# Reshaping a nanobody against a GldM C-terminal domain-containing protein

The surface covered by this nanobody consists of β-strands and adjoining loops, where aromatic and aliphatic side chains lie among charged ones. It belongs to the gliding motility-associated protein GldM C-terminal domain-containing protein of *Hanstruepera*. All structures and outcomes here come from model predictions, not experiments.

Target sequence: MKLSLFAVLLFLSLNVFAQEEITNCEVTLTKEAFLQKPIPDSCFGLSVDEIPPKIRSFKIKFRKHPSISLHGNQLNGLGKNYLKMTPVGDYITIFDIKLLEESNIKPPKSIVIEIVSKKE

Starting nanobody: QVQLVESGGGSVQAGGSLRLSCAASGSISGIYRMGWYRQAPGKQRELVAAIFNDGRTIYADFVKGRFTISRDNAKNTVYLQMNSLKPEDTAVYYCKAEKRTENVEDPFDLYWGQGTQVTVSS

Structure prediction before any mutation:
Amino acid sequence: MKLSLFAVLLFLSLNVFAQEEITNCEVTLTKEAFLQKPIPDSCFGLSVDEIPPKIRSFKIKFRKHPSISLHGNQLNGLGKNYLKMTPVGDYITIFDIKLLEESNIKPPKSIVIEIVSKKE
Amino acid sequence: QVQLVESGGGSVQAGGSLRLSCAASGSISGIYRMGWYRQAPGKQRELVAAIFNDGRTIYADFVKGRFTISRDNAKNTVYLQMNSLKPEDTAVYYCKAEKRTENVEDPFDLYWGQGTQVTVSS
Repeated sequence: MKLSLFAVLLFLSLNVFAQEEITNCEVTLTKEAFLQKPIPDSCFGLSVDEIPPKIRSFKIKFRKHPSISLHGNQLNGLGKNYLKMTPVGDYITIFDIKLLEESNIKPPKSIVIEIVSKKE
Repeated sequence: QVQLVESGGGSVQAGGSLRLSCAASGSISGIYRMGWYRQAPGKQRELVAAIFNDGRTIYADFVKGRFTISRDNAKNTVYLQMNSLKPEDTAVYYCKAEKRTENVEDPFDLYWGQGTQVTVSS
């Protein structure tokens, strides 16, 4: 009934890999804020000294529409049109985030955005 | 499918109180969050309050302690107690329920009630 030290270490290593999988980011944004910057800096868990990484590309899903692949941290014309059709209280999902350059800062696996109304 | 039925709306004078109810039925297992939104004529719909499956609550800033959201799990019903009502609270109030999915790209199914009118006169 002895597990080898290698079997225990392999089990621990696999658990470490699973624990290092990326957490989700859940935020609220107005349409105006989302249009300006779809991926908010807050989703990177930055310390005071850290600069947010630049975005190469991501995918975005609006409810009732196919996902879109986008370049940089911005919407294209189709994404802007889908945003116009998105009511307050709907969710937008961002995923498959790729950084422009290698970074010690890892992007979240997904970002879930609830669209909220403007402050008065 | 989730069906939501709101009740408790009506007319009241400023300073008065109303209690809104939202009863959920159908495929209600897996509801993650329920909440109240409102829409006044000519304004965007806005969150009022929400309650999560773990009991956490959130409130819009304009609530300022006047409203309380609560849940009765036995009745699958969410309540909004609205006190110290003001004319600017006049709106149609909508219940929303949110179920998590296993789909990373579309993580929530959303269900809306038909709305209940709240009118606050001065």

Numbering is sequential along each chain and follows no antibody scheme. Initially, the binder's third complementarity-determining region (CDR3) lies across target Y91, F95 and V112, while CDR1 and the framework also reach target E114. Each step mutates the template, meaning the best design so far.

## 1. R100→K, V104→S, D106→Y

In CDR3, R100 and D106 form salt bridges with target E26 and R63 respectively, while V104 grazes target T93. Together, the mutations seem to hurt predicted binding, and the template stands. The variant cannot be placed reliably, though removing the charge at 106 plausibly contributes.

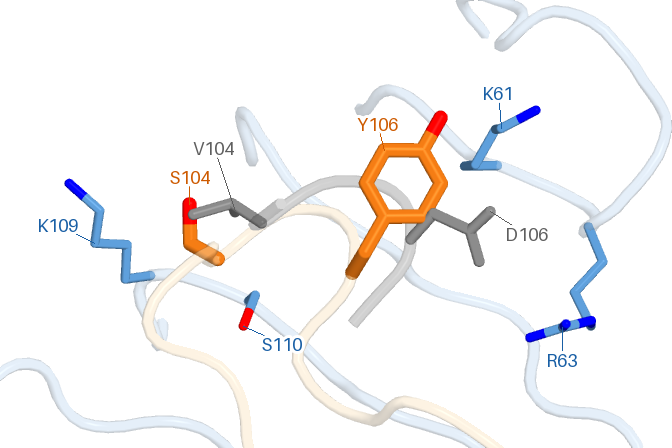
D106→Y and V104→S near target K61, R63, K109 and S110, with old side chains gray, new ones orange and target residues blue. Throughout, dashed lines are the polar contacts of just the one model drawn; only those that persist from model to model count as bonds in the text.

## 2. R33→K, E98→D, V104→P

R33 in CDR1 pairs with target E114 and, like E98 in CDR3, hydrogen-bonds to target Y91; V104 skims target T93. With these mutations, binding is expected to increase, and the variant becomes the template.

K33 and D98 keep their predecessors' bonds, although D98 sits near the like-charged target E114, and binder Y32 gains a hydrogen bond to target E26. Shorter side chains may fit better, and proline may stiffen the loop, but their effects cannot be separated.

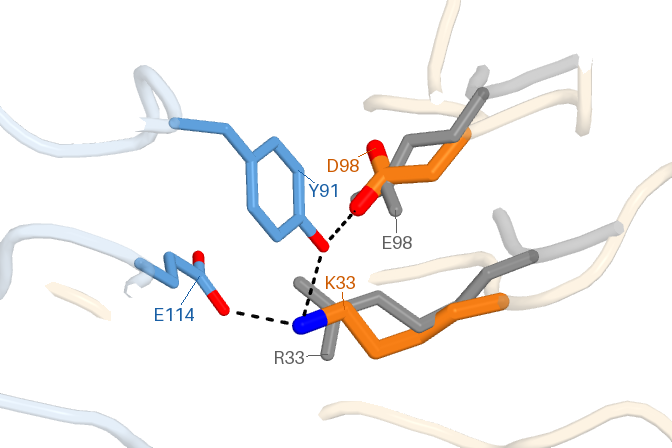
R33→K and E98→D beside target Y91 and E114.

## 3. P104→G, D109→S

P104 and D109, both in CDR3, only brush target T93 and R63 respectively. Replacing them decreases predicted affinity, so neither mutation is kept. The contacts remain marginal and offer no explanation, though glycine may loosen the loop.

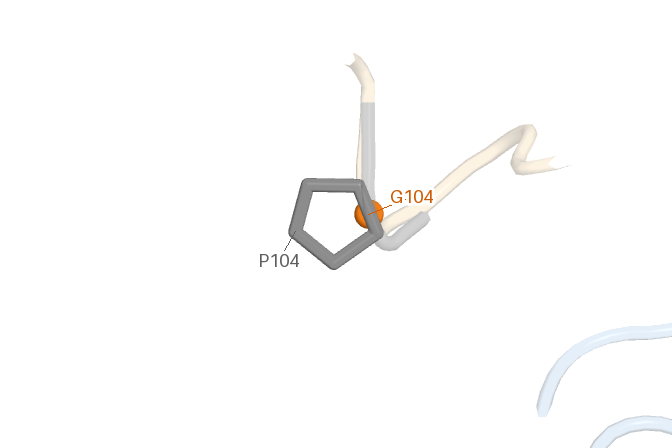
P104→G, with no target residue close enough to be drawn.

## 4. K33→H, D98→Y, E105→T

K33 pairs with target E114, and both K33 and D98 hydrogen-bond to target Y91. E105 in CDR3 makes a backbone hydrogen bond with target T93 and rests against target F95. Modelled binding is far weaker than in the template, which is retained. No dependable complex emerges; a mostly neutral histidine and a bulky tyrosine could disrupt the polar network.

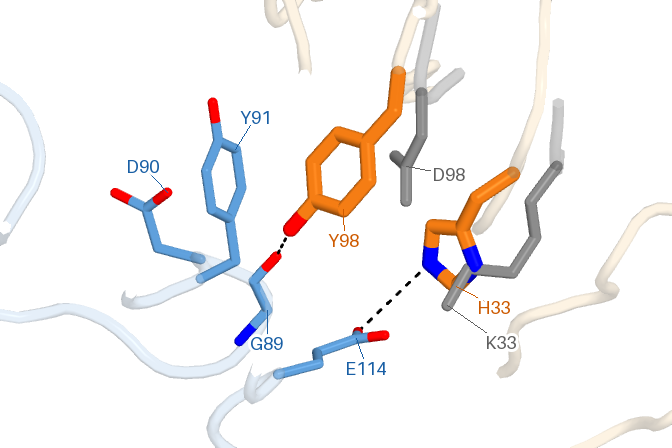
D98→Y and K33→H with target G89, D90, Y91 and E114.

## 5. D109→E

D109 lies at the fringe of the interface, by target R63. Lengthening it seems not to matter for predicted binding, and the template keeps aspartate. Glutamate makes equally little contact, suggesting that the extra reach is of little use.

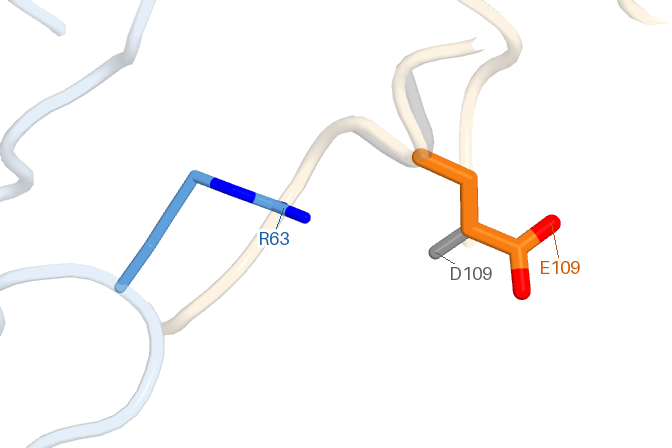
D109→E beside target R63.

## 6. F108→D

F108 in CDR3 lies against target Y91 and V112 and makes a backbone hydrogen bond to target R63. With aspartate here, binding is expected to fall sharply, and the mutation is dropped. The variant's placement is uncertain, probably because a small charged group is a poor substitute for a ring on this nonpolar patch.

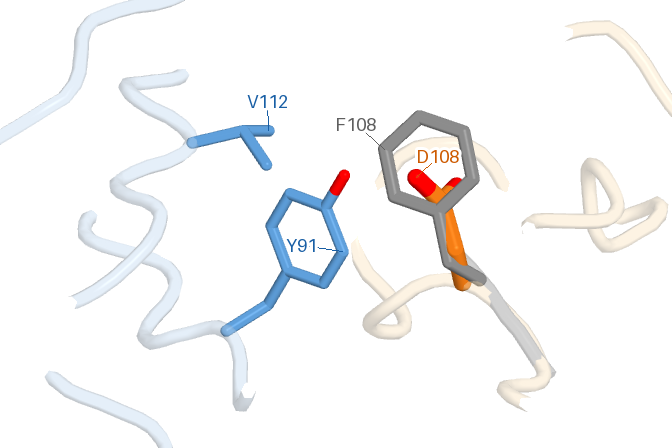
F108→D laid onto the template's pose, with target Y91 and V112.

## 7. D98→T, E105→L, D109→P

Within CDR3, D98 bonds to target Y91, E105 meets target T93 and F95, and D109 grazes target R63. The triple mutation greatly decreases computed affinity and is discarded. Without a trustworthy structure the cause is unclear, but the bond from position 98 may be lost, or proline may distort the loop.

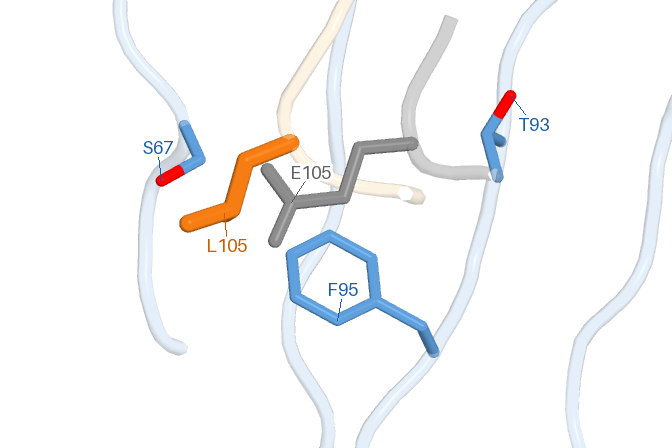
E105→L near target S67, T93 and F95.

## 8. K33→Q, T57→L, D98→L

K33 and D98 both bond to target Y91, and K33 also to target E114, whereas T57 in CDR2 has no lasting contact. The variant's predicted binding is much weaker, leaving the template unchanged. Its binding mode is unresolved, but glutamine cannot form a salt bridge and leucine's side chain cannot hydrogen-bond, which may explain the loss.

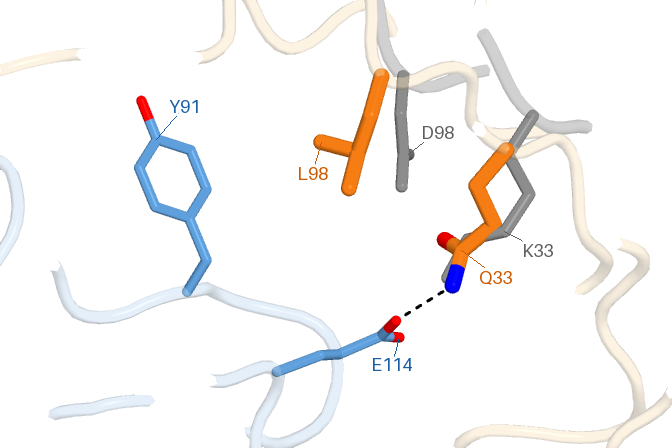
K33→Q and D98→L beside target Y91 and E114.

## 9. G30→S, F108→I

G30 in CDR1 makes no persistent contact, while F108 covers target Y91 and V112. The pair of mutations seems to help predicted binding, and both are carried forward.

S30 still has no partner. I108 keeps the backbone bond to target R63 and nestles against that residue and target Y91. The binder shifts, bringing its F52, K96 and P104 against target E26, Y91 and F95 respectively, while giving up contacts including the salt bridge from its D106 to target R63. The smaller, branched side chain may permit better seating.

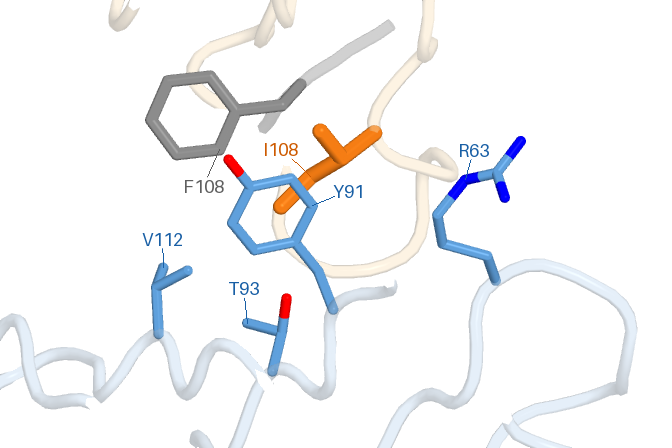
F108→I among target R63, Y91, T93 and V112.

## 10. F52→Y, D98→G, P104→V

F52 in CDR2 leans on target E26, D98 bonds to target Y91, and P104 rests on target F95. Once all three are mutated, binding is expected to drop steeply, so the template holds.

Y52 and V104 make only glancing contacts, G98 makes no stable one, and binder R100 loses its salt bridge to target E26. The damage may be spread over several sites.

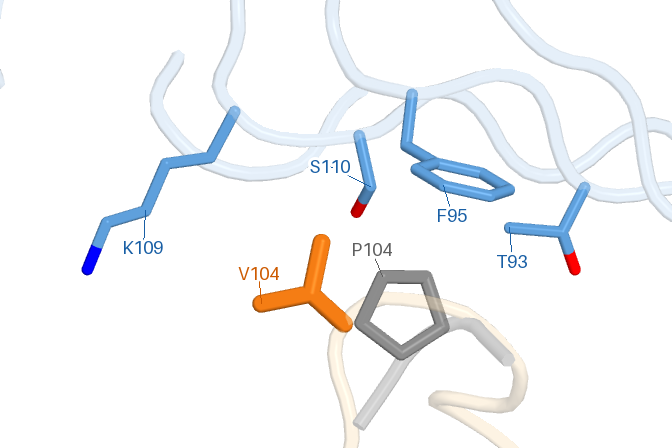
P104→V near target T93, F95, K109 and S110.

## 11. F52→R

The ring of F52 lies against the acidic target E26. Arginine here greatly increases predicted affinity and enters the template.

R52 itself hardly contacts target E26. Elsewhere, binder I108 reaches target V112 and framework W112 meets target G89, while binder L110 leaves target Y91. Longer-range attraction to the acid and subtle repacking are plausible causes, but the direct contacts do not explain so large a gain.

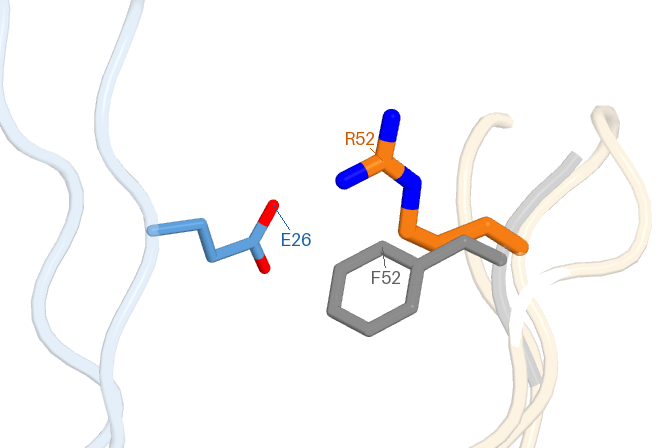
F52→R beside target E26.

## 12. D98→F, I108→F

D98 hydrogen-bonds to target Y91, and I108 fits against target R63, Y91 and V112. With two phenylalanines, modelled binding is far weaker, and neither is adopted.

F98 merely brushes target E114, F108 moves its backbone bond from target R63 to Y91, and binder K96 loses its hydrogen bond to that tyrosine. The rings may crowd the site, and a new salt bridge from binder R52 to target E26 does not compensate.

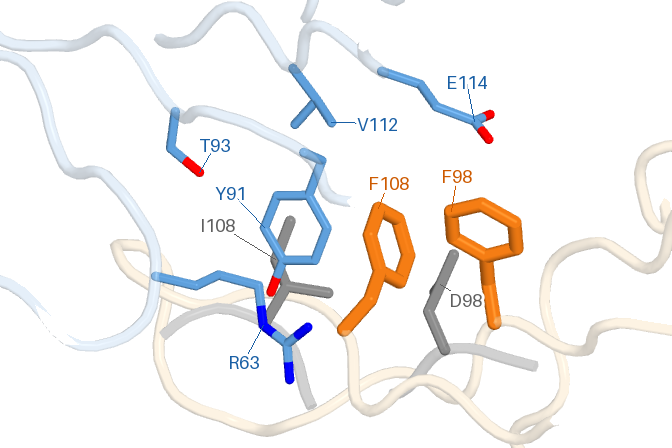
I108→F and D98→F with target R63, Y91, T93, V112 and E114.

## 13. I108→F

Here I108, with its backbone bond to target R63, is the only residue mutated. Restoring phenylalanine seems to hurt predicted binding badly, so isoleucine stays.

The ring contacts target Y91 and V112 but loses R63. The binder shifts, and its K33 gives up a salt bridge with target E26. This suggests that isoleucine drove the gain in step 9, and that step 12 cannot be blamed on position 98 alone.

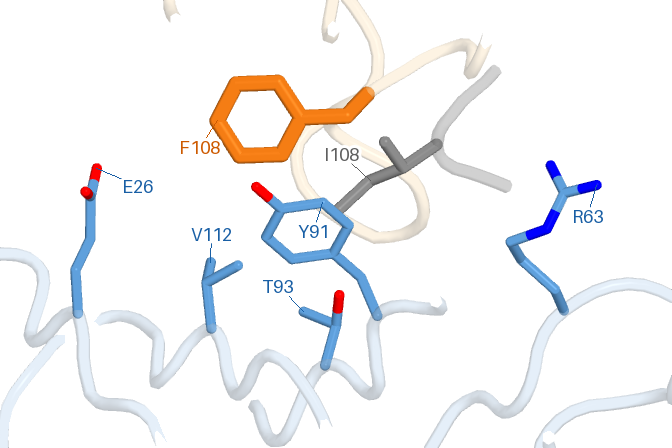
I108→F with target E26, R63, Y91, T93 and V112.

## 14. I108→E

I108 offers a nonpolar surface to target R63, Y91 and V112. With glutamate, binding is expected to fall far below that of the template, which remains in place. No reliable arrangement is found. As with aspartate, burying a charge probably costs more than the nearby arginine repays.

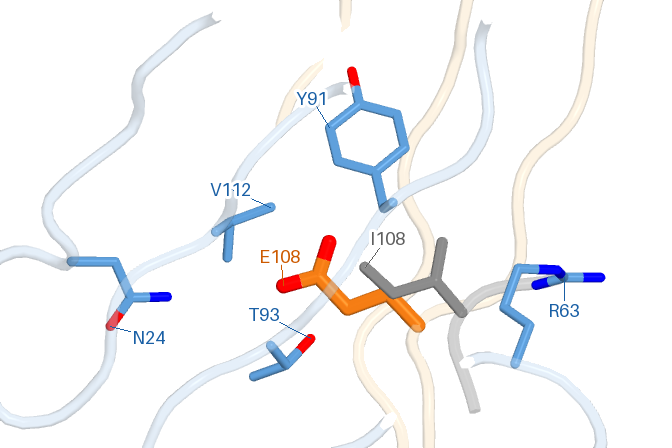
I108→E with target N24, R63, Y91, T93 and V112.

## 15. Y32→W, R52→L, L110→S

Y32 in CDR1 and R52 both skim target E26, while L110 in CDR3 lies against target R63 and D90. These mutations strongly decrease computed affinity and are set aside.

W32 spreads over target E26, Y91 and V112, but L52 and S110 make little contact, and binder K33 loses its salt bridge to target E26. Tryptophan may displace the lysine, and the lost charge at 52 or bulk at 110 could also matter.

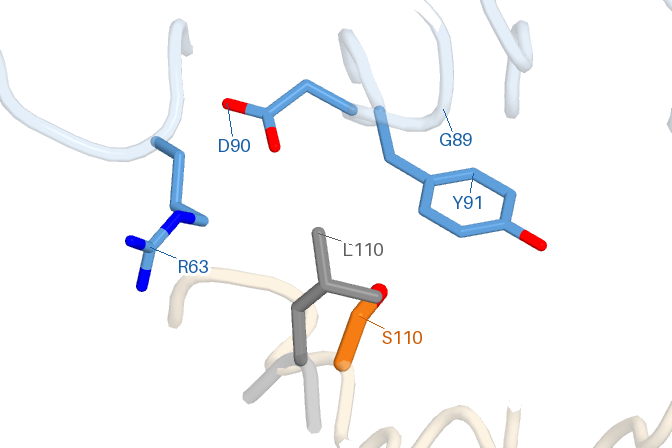
L110→S near target R63, G89, D90 and Y91.

## 16. Y32→H, R52→H, L110→V

Again, Y32 and R52 flank target E26, and L110 rests on target R63 and D90. This variant is predicted to bind far more weakly, and the template is kept.

Neither histidine holds a contact, V110 moves to target Y91, and binder K33 again loses its salt bridge to target E26. Reduced positive charge around that acid would fit both this step and the previous one, although neither isolates it.

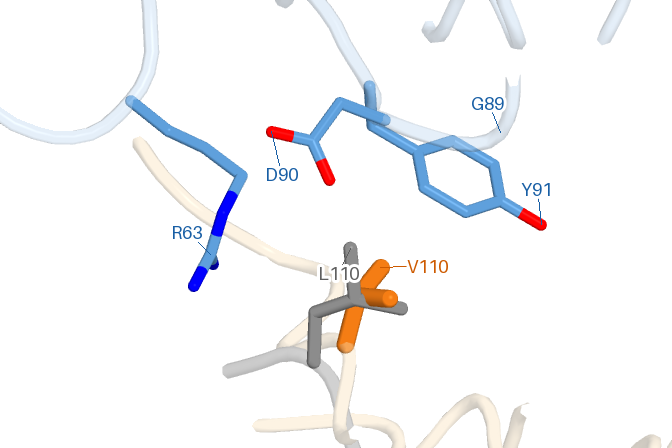
L110→V near target R63, G89, D90 and Y91.

## What the predictions favor

The best design comes from step 11 and carries G30→S, R33→K, F52→R, E98→D, V104→P and F108→I. It is predicted to bind far better than the start, through a confidently modelled interface.

Final nanobody: QVQLVESGGGSVQAGGSLRLSCAASGSISSIYKMGWYRQAPGKQRELVAAIRNDGRTIYADFVKGRFTISRDNAKNTVYLQMNSLKPEDTAVYYCKADKRTENPEDPIDLYWGQGTQVTVSS

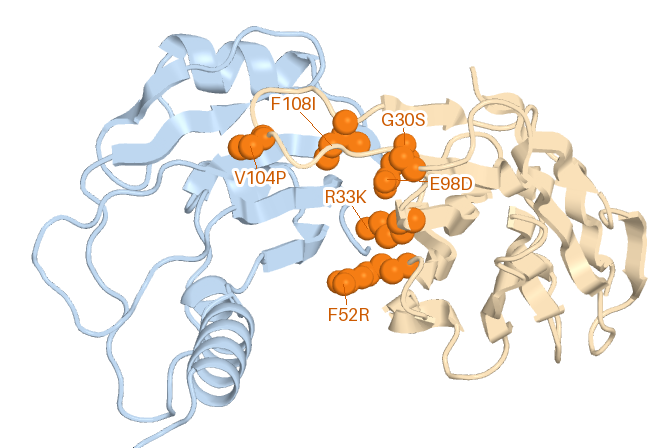
The whole final complex, with the target pale blue, the binder pale orange and side chains that differ from the start as orange spheres.

The predictions favor positive charge facing target E26 and E114, supplied by binder K33, K96 and R100, with R52 nearby. They also favor hydrogen bonds to target Y91, made by binder K96 and the short acid D98. At binder position 108, branched, nonpolar isoleucine suits the patch formed by target R63, Y91 and V112 better than phenylalanine or either acid.

Around this core, binder P104 and E105 cover target F95, and binder L110 meets target R63 and D90. Framework residues, including Y37, R45 and W112, extend the interface, though alternatives there are untested.

The clearest things to avoid are an acid at 108 and a return to phenylalanine at 108 or 52. Neutralizing 33, removing the acid at 98, replacing proline at 104 and shrinking 110 also accompany weaker predicted binding, but that evidence comes only from combined mutations.